# Side-chain replacements in a minibinder against a Sphingomonas DUF6883 protein

The target was a DUF6883 domain-containing protein from Sphingomonas.

Target sequence: MIGLPGIRVVEIAKVEAYLLNRDHPTGRAKATFFGRFGYDSSDPIAFAVALDRHGATRPIVRTSSNAYGIKHEVRCSLETPDGRNPCIVTIWLQPDGEAGCRLVTAYPADHR

Starting minibinder: NAEEEFIEKVMKETGVKSPLAVQLFMQLARNKGVTDPEELEKVVMKLFKKYSKKSKMFRKYEKLN

The two are predicted to dock like this:
Amino acid sequence: MIGLPGIRVVEIAKVEAYLLNRDHPTGRAKATFFGRFGYDSSDPIAFAVALDRHGATRPIVRTSSNAYGIKHEVRCSLETPDGRNPCIVTIWLQPDGEAGCRLVTAYPADHR
Amino acid sequence: NAEEEFIEKVMKETGVKSPLAVQLFMQLARNKGVTDPEELEKVVMKLFKKYSKKSKMFRKYEKLN
Repeated sequence: MIGLPGIRVVEIAKVEAYLLNRDHPTGRAKATFFGRFGYDSSDPIAFAVALDRHGATRPIVRTSSNAYGIKHEVRCSLETPDGRNPCIVTIWLQPDGEAGCRLVTAYPADHR
Repeated sequence: NAEEEFIEKVMKETGVKSPLAVQLFMQLARNKGVTDPEELEKVVMKLFKKYSKKSKMFRKYEKLN
């Protein structure tokens, strides 16, 4: 099975305050992108579920270590309400000594 | 660990098949200030019923798990 092992954590505060927050200074481009495909702050659970499925079912394309633990990059198709299912990257961190991963961020795969 | 055991208990009592769904609803309840484990369980059950009715993406996710 492709995808991240163990329990994945998607923080609702990050979804609401950053990834779907069109007023966030550094996140508003991401919120605008996800909004075009049908995700908005009125239903953060739908987006969190889709991000979890992305991490659970899409290929891990890069794994690396940093000072905080092991970072996993997962790519491509995100399930969206409008069915267009754009290619995105989700970044997950597995802290040292823990089995689970937490979502760090998500963004369109065509951004370099 | 204690959080995993709590999640498993809630899954057993509610029939929720996804540990993530339980965790997401726990986060929502904690953001509202719910800290008591028994009250947290009740609030999580209420939220699960709500989102099972209102969210097509959530229902699709639950069906797959």

All the structures and binding effects described here came from computation, and none was measured.

## p.Leu28Lys

The first mutant carried p.Leu28Lys, in the binder's second helix, and it came out ahead of the start in the prediction. Leucine had rested against target Ile45. Lysine kept that contact, reached target Ile12 and formed a salt bridge with target Glu16, while binder Tyr61 gained a hydrogen bond to target Tyr39. Lysine probably suited this spot because it offered both a hydrocarbon stem and a positive tip. This mutant became the baseline.

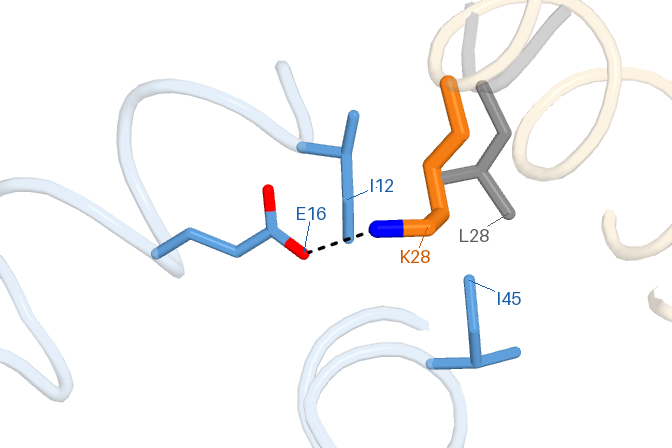
The p.Leu28Lys site, with the old side chain gray, the new one orange, and target Ile12, Glu16 and Ile45 blue. The close-ups each come from a single predicted structure, whose polar contacts are dashed; the text follows the consensus of the predictions, so the two can differ.

## p.Tyr61Met

In the fourth helix, p.Tyr61Met was predicted to destabilize the complex and was not kept. Tyrosine had lain against target Val49, Ala50, Arg53 and Glu79, hydrogen-bonding to Tyr39 and Glu79. Methionine covered the same patch without those bonds, and its flexible chain may have filled the space less well than a flat ring.

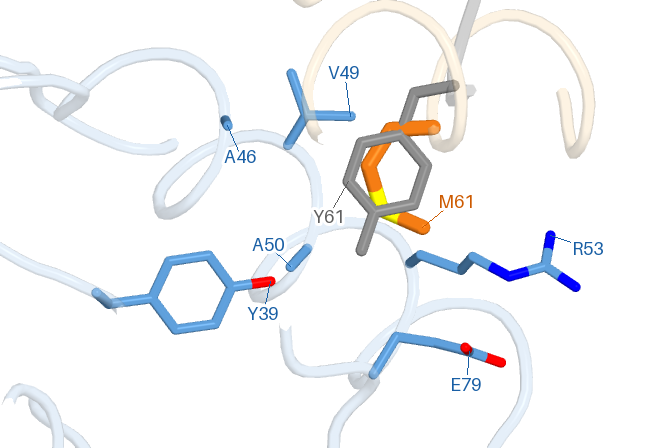
The p.Tyr61Met replacement among target Tyr39, Val49, Ala50, Arg53 and Glu79.

## p.Leu24Ile and p.Lys54Ser

Combining p.Leu24Ile in the second helix with p.Lys54Ser in the third gave a mutant inferior to the baseline by the score. Isoleucine retained leucine's contacts with target Ile12 and Ile45 but lost Ala48. The short serine gave up lysine's hydrogen bond to the backbone of target Ser42. Either loss could have mattered, and neither replacement went forward.

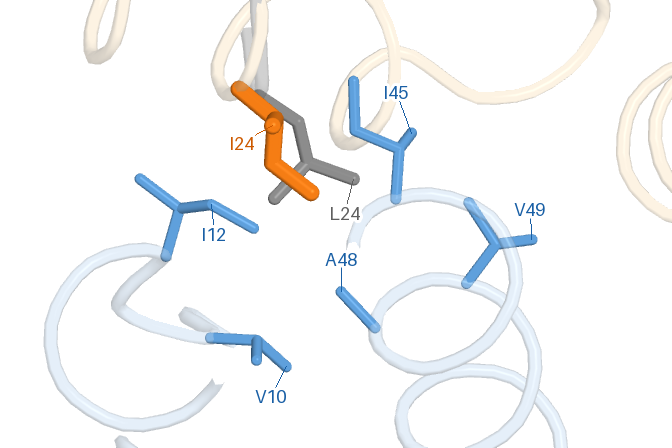
A view of p.Leu24Ile with target Val10, Ile12, Ile45, Ala48 and Val49.

## p.Ser55Tyr

The predicted effect of p.Ser55Tyr, in the loop before the fourth helix, was negative, so serine stayed. Tyrosine preserved the hydrogen bond to target Asp43 and added contacts with target Ala46 and Pro81. However, the binder shifted, and its Gln27 lost the hydrogen bonds to the backbone of target Val10 and Ile12. Accommodating the ring seemed to cost more elsewhere than it gained locally.

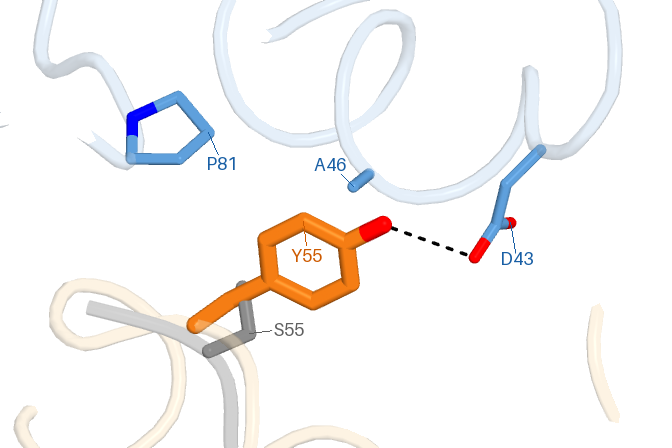
The p.Ser55Tyr site beside target Asp43, Ala46 and Pro81, with the old binder laid onto the new pose.

## p.Lys28Glu and p.Ser55Lys

With p.Lys28Glu and p.Ser55Lys together, the mutant came out far behind in the prediction and was dropped. It could not be placed reliably on the target, so its contacts were unknown. Glutamate would have faced target Glu16 with a like charge where there had been a salt bridge, and lysine might have disturbed the loop's hydrogen bond to target Asp43. Their shares could not be separated.

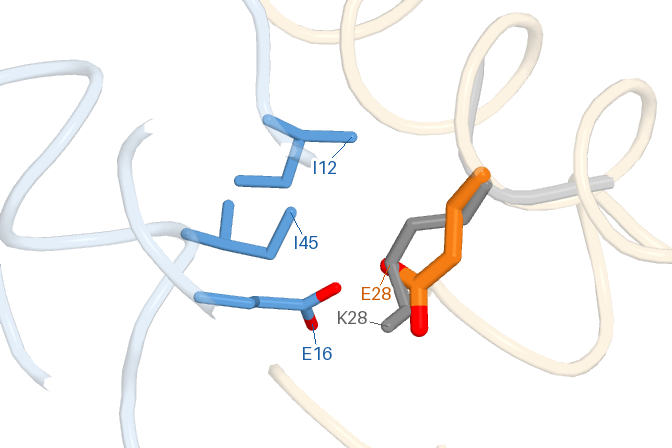
The p.Lys28Glu site, overlaid on the baseline pose, with target Ile12, Glu16 and Ile45.

## p.Tyr51Ile and p.Tyr61Ser

Next came p.Tyr51Ile in the third helix with p.Tyr61Ser in the fourth, a pair predicted to destabilize the complex greatly. No dependable arrangement emerged, and the baseline stood. Binder Tyr51 had covered target Pro44 and Ile45, while binder Tyr61 had covered the patch around target Val49. Removing both rings plausibly took away too much interacting surface.

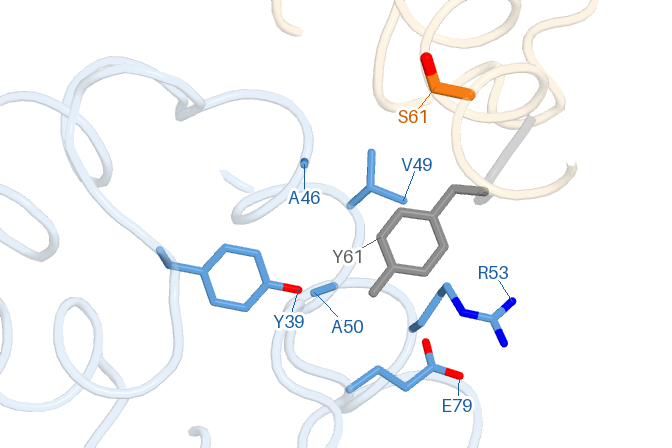
The p.Tyr61Ser site, superimposed on the baseline pose, near target Tyr39, Val49, Arg53 and Glu79.

## p.Gln23Glu and p.Lys54Leu

The mutant bearing p.Gln23Glu in the second helix and p.Lys54Leu in the third was far inferior by the score and was set aside. Its position on the target was uncertain. Binder Gln23 had only grazed target Val9, whereas binder Lys54 had hydrogen-bonded to the backbone of target Ser42, which a leucine side chain could not do. Both replacements also made the binder more negative, perhaps a drawback against a site rich in acidic residues.

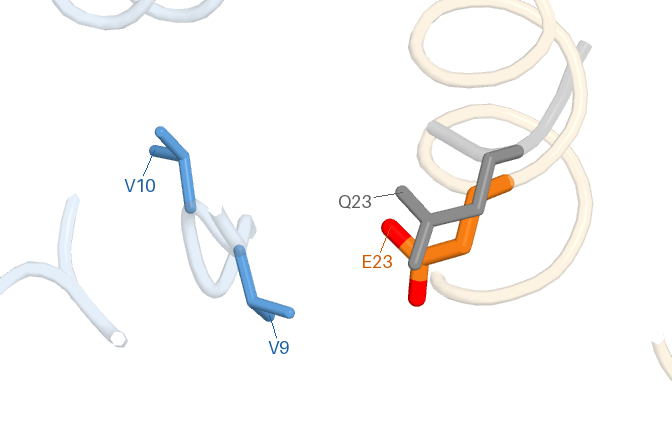
A close-up of p.Gln23Glu with target Val9 and Val10.

## p.Gln27Phe and p.Asn31Ile

Two second-helix replacements, p.Gln27Phe and p.Asn31Ile, had a strongly negative predicted effect and were discarded. The mutant gave no trustworthy pose. In the baseline, binder Gln27 had hydrogen-bonded to the backbone of target Val10 and Ile12, while binder Asn31 had merely brushed target Ile12 and Ala13. Phenylalanine could not supply those bonds, making it the likelier cause, though this pair alone could not settle that.

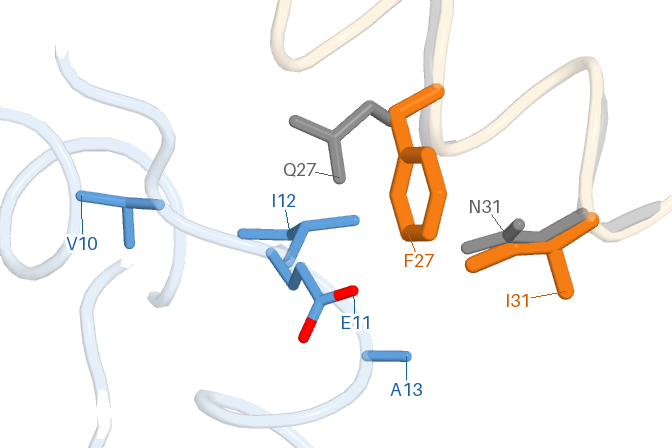
The p.Gln27Phe and p.Asn31Ile replacements, laid onto the baseline pose, with target Val10, Glu11, Ile12 and Ala13.

## p.Gln27Ala

On its own, p.Gln27Ala came out far behind the baseline in the prediction, so glutamine remained. Again the binder had no reliable placement, and this time a single replacement had been enough. Alanine added no bulk that could clash, which pointed to the missing amide and its hydrogen bonds to the target backbone.

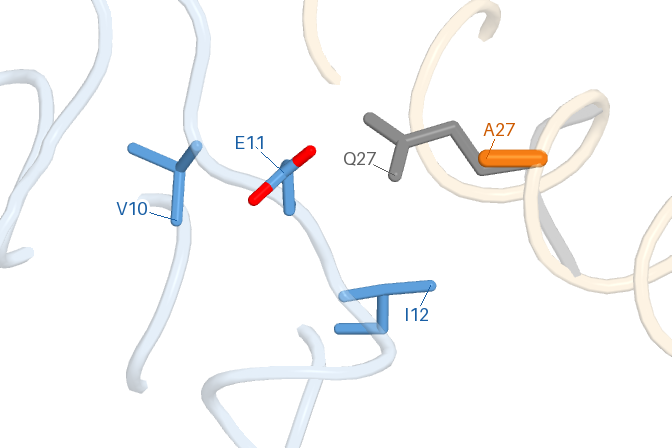
The p.Gln27Ala mutant, overlaid on the baseline pose, beside target Val10, Glu11 and Ile12.

## p.Met57Arg

In the fourth helix, p.Met57Arg was predicted to destabilize the complex severely and was not adopted. Methionine had nestled against target Thr80 and Pro81, but the mutant could not be positioned with confidence. Although acidic target residues lay nearby, a large charged group may have been hard to accommodate where a nonpolar chain had sat.

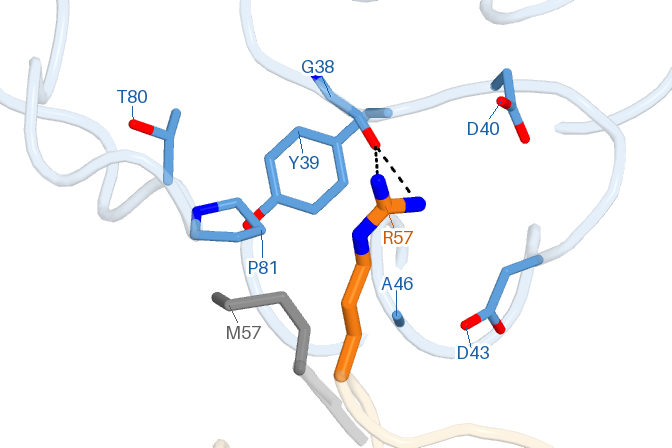
The p.Met57Arg site with target Tyr39, Asp40, Asp43, Thr80 and Pro81.

## p.Leu20Ala and p.Phe25Leu

Two second-helix replacements, p.Leu20Ala and p.Phe25Leu, gave a mutant superior by the score, and both entered the baseline. Alanine still touched target Asp52 but no longer Val49, while leucine kept phenylalanine's contact with target Ile45. Binder Leu24 traded target Ile45 for Val10 and Val49, and binder Tyr61 moved a hydrogen bond from the side chain of target Glu79 to its backbone. Smaller side chains may have let the helix settle more comfortably, but neither replacement could be credited alone.

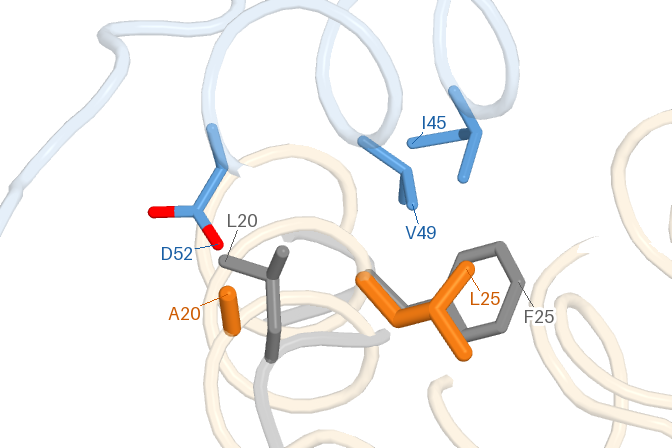
The p.Leu20Ala and p.Phe25Leu replacements with target Ile45, Val49 and Asp52.

## p.Asn31Trp

Against this new baseline, the predicted effect of p.Asn31Trp was strongly negative, and asparagine stayed. It had sat at the fringe of target Ile12 and Ala13, and tryptophan found no lasting contact. Elsewhere, binder Lys54 lost its hydrogen bond to the backbone of target Ser42, though other contacts appeared, including binder Glu4 with target Ile7. These changes did not readily explain so large a setback.

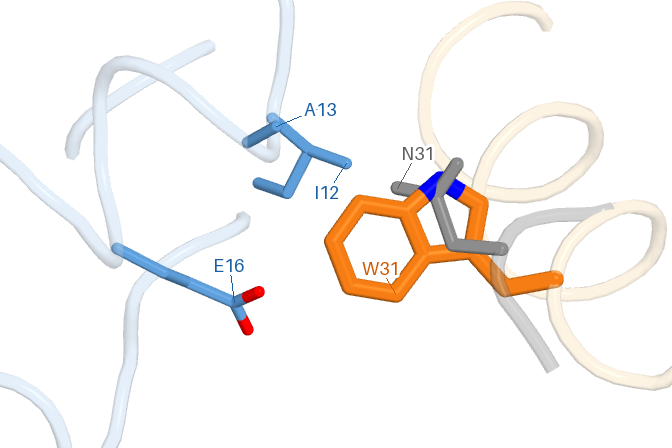
A view of p.Asn31Trp with target Ile12, Ala13 and Glu16.

## p.Tyr61Val

The p.Tyr61Val mutant came out behind in the prediction, leaving the baseline unchanged. Valine reached only target Ala46 and Val49, giving up tyrosine's hydrogen bonds and its contacts with target Ala50, Arg53 and Glu79. Binder Met57 picked up target Tyr39, Ala46 and Thr80, but apparently could not compensate for a neighbor too short to span the patch.

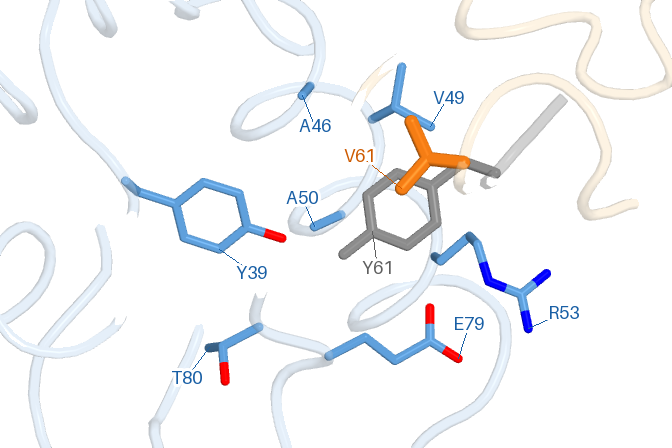
The p.Tyr61Val replacement among target Tyr39, Ala46, Val49, Ala50, Arg53 and Glu79.

## p.Ala20Tyr and p.Lys28Arg

Pairing p.Ala20Tyr with p.Lys28Arg made the mutant far inferior by the score, and neither was retained. No credible bound arrangement was found. Tyrosine may have crowded the spot where alanine met target Asp52. Arginine preserved the charge that had paired with target Glu16, but in a broader group that might have fitted differently. Either or both could have been responsible.

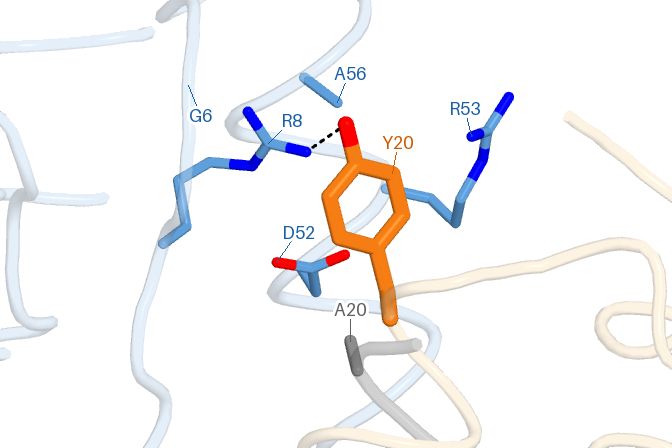
A close-up of p.Ala20Tyr with target Gly6, Arg8, Asp52, Arg53 and Ala56.

## p.Lys28Phe

The replacement p.Lys28Phe was predicted to destabilize the complex, so lysine was kept. Phenylalanine leaned against target Glu16 and Ile45, but the salt bridge and the contact with target Ile12 were gone. Binder Tyr61 also lost its hold on target Glu79. Like the original leucine, a wholly nonpolar side chain seemed a poorer partner than lysine for the nearby carboxylate.

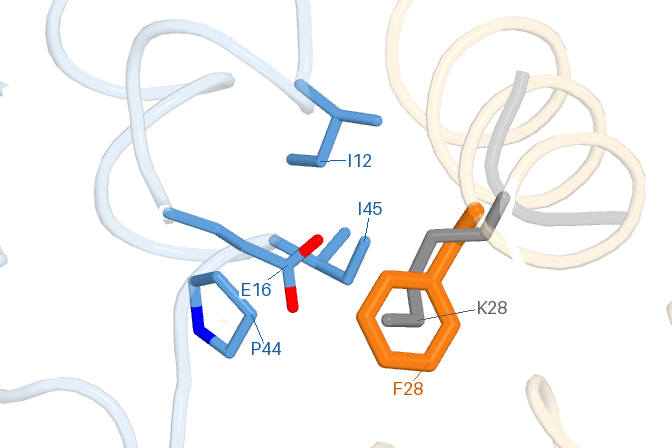
The p.Lys28Phe site with target Ile12, Glu16, Pro44 and Ile45.

## p.Tyr61Phe

For p.Tyr61Phe, the predicted effect was positive, and the replacement joined the baseline. Removing the hydroxyl ended the hydrogen bonds to target Tyr39 and the Glu79 backbone, yet the ring still lay against target Val49, Ala50, Arg53 and Glu79. Binder Met57 regained target Thr80, while binder Gln27 and Lys28 lost touch with target Glu11 and Ile12, respectively. Taken with methionine and valine, this suggested that the ring was what mattered, and that the hydroxyl's bonds may not have repaid the cost of leaving water.

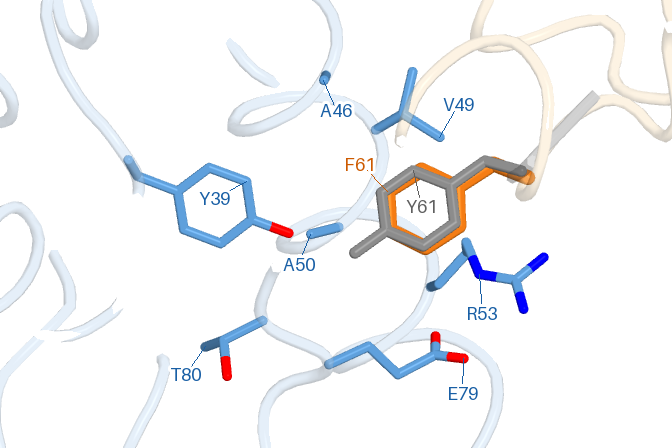
The p.Tyr61Phe replacement among target Tyr39, Val49, Ala50, Arg53 and Glu79.

## p.Leu20Ala, p.Phe25Leu, p.Leu28Lys and p.Tyr61Phe together

The best design of the series carried these four replacements. It came out far ahead of the start in the prediction, and its interface was modelled with confidence.

Final sequence: NAEEEFIEKVMKETGVKSPAAVQLLMQKARNKGVTDPEELEKVVMKLFKKYSKKSKMFRKFEKLN

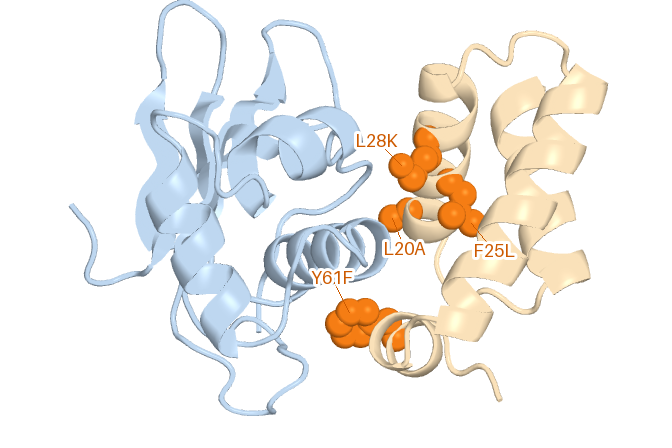
The whole final complex, with the target pale blue, the binder pale orange and the side chains that differ from the start as orange spheres.

Along the binder's second helix, the predictions favored glutamine at 27 to hydrogen-bond with the backbone of target Val10 and Ile12, and lysine at 28 to pair with target Glu16. Binder Leu24 covered the nonpolar surface of target Val10, Ile12, Ala48 and Val49. Alanine at 20 and leucine at 25 were favored as a pair.

Farther along, binder Tyr51 and Phe58 met target Ile45, while binder Lys54 and Ser55 hydrogen-bonded to the target's Ser42 backbone and Asp43, respectively. Of these binder positions, only 55 was varied alone, and there small serine was preferred to tyrosine. The predictions also favored methionine at 57 against target Thr80 and Pro81, and an aromatic ring at 61, preferably phenylalanine, across target Val49, Ala50, Arg53 and Glu79.

They disfavored removing the binder's amide at 27, placing a nonpolar residue at 28, adding a bulky ring at 31 or 55, putting arginine at 57, or giving up the ring at 61. Overall, the predictions favored well-fitted nonpolar side chains on the target's hydrophobic surface, bordered by polar groups matched to its exposed backbone and acidic residues.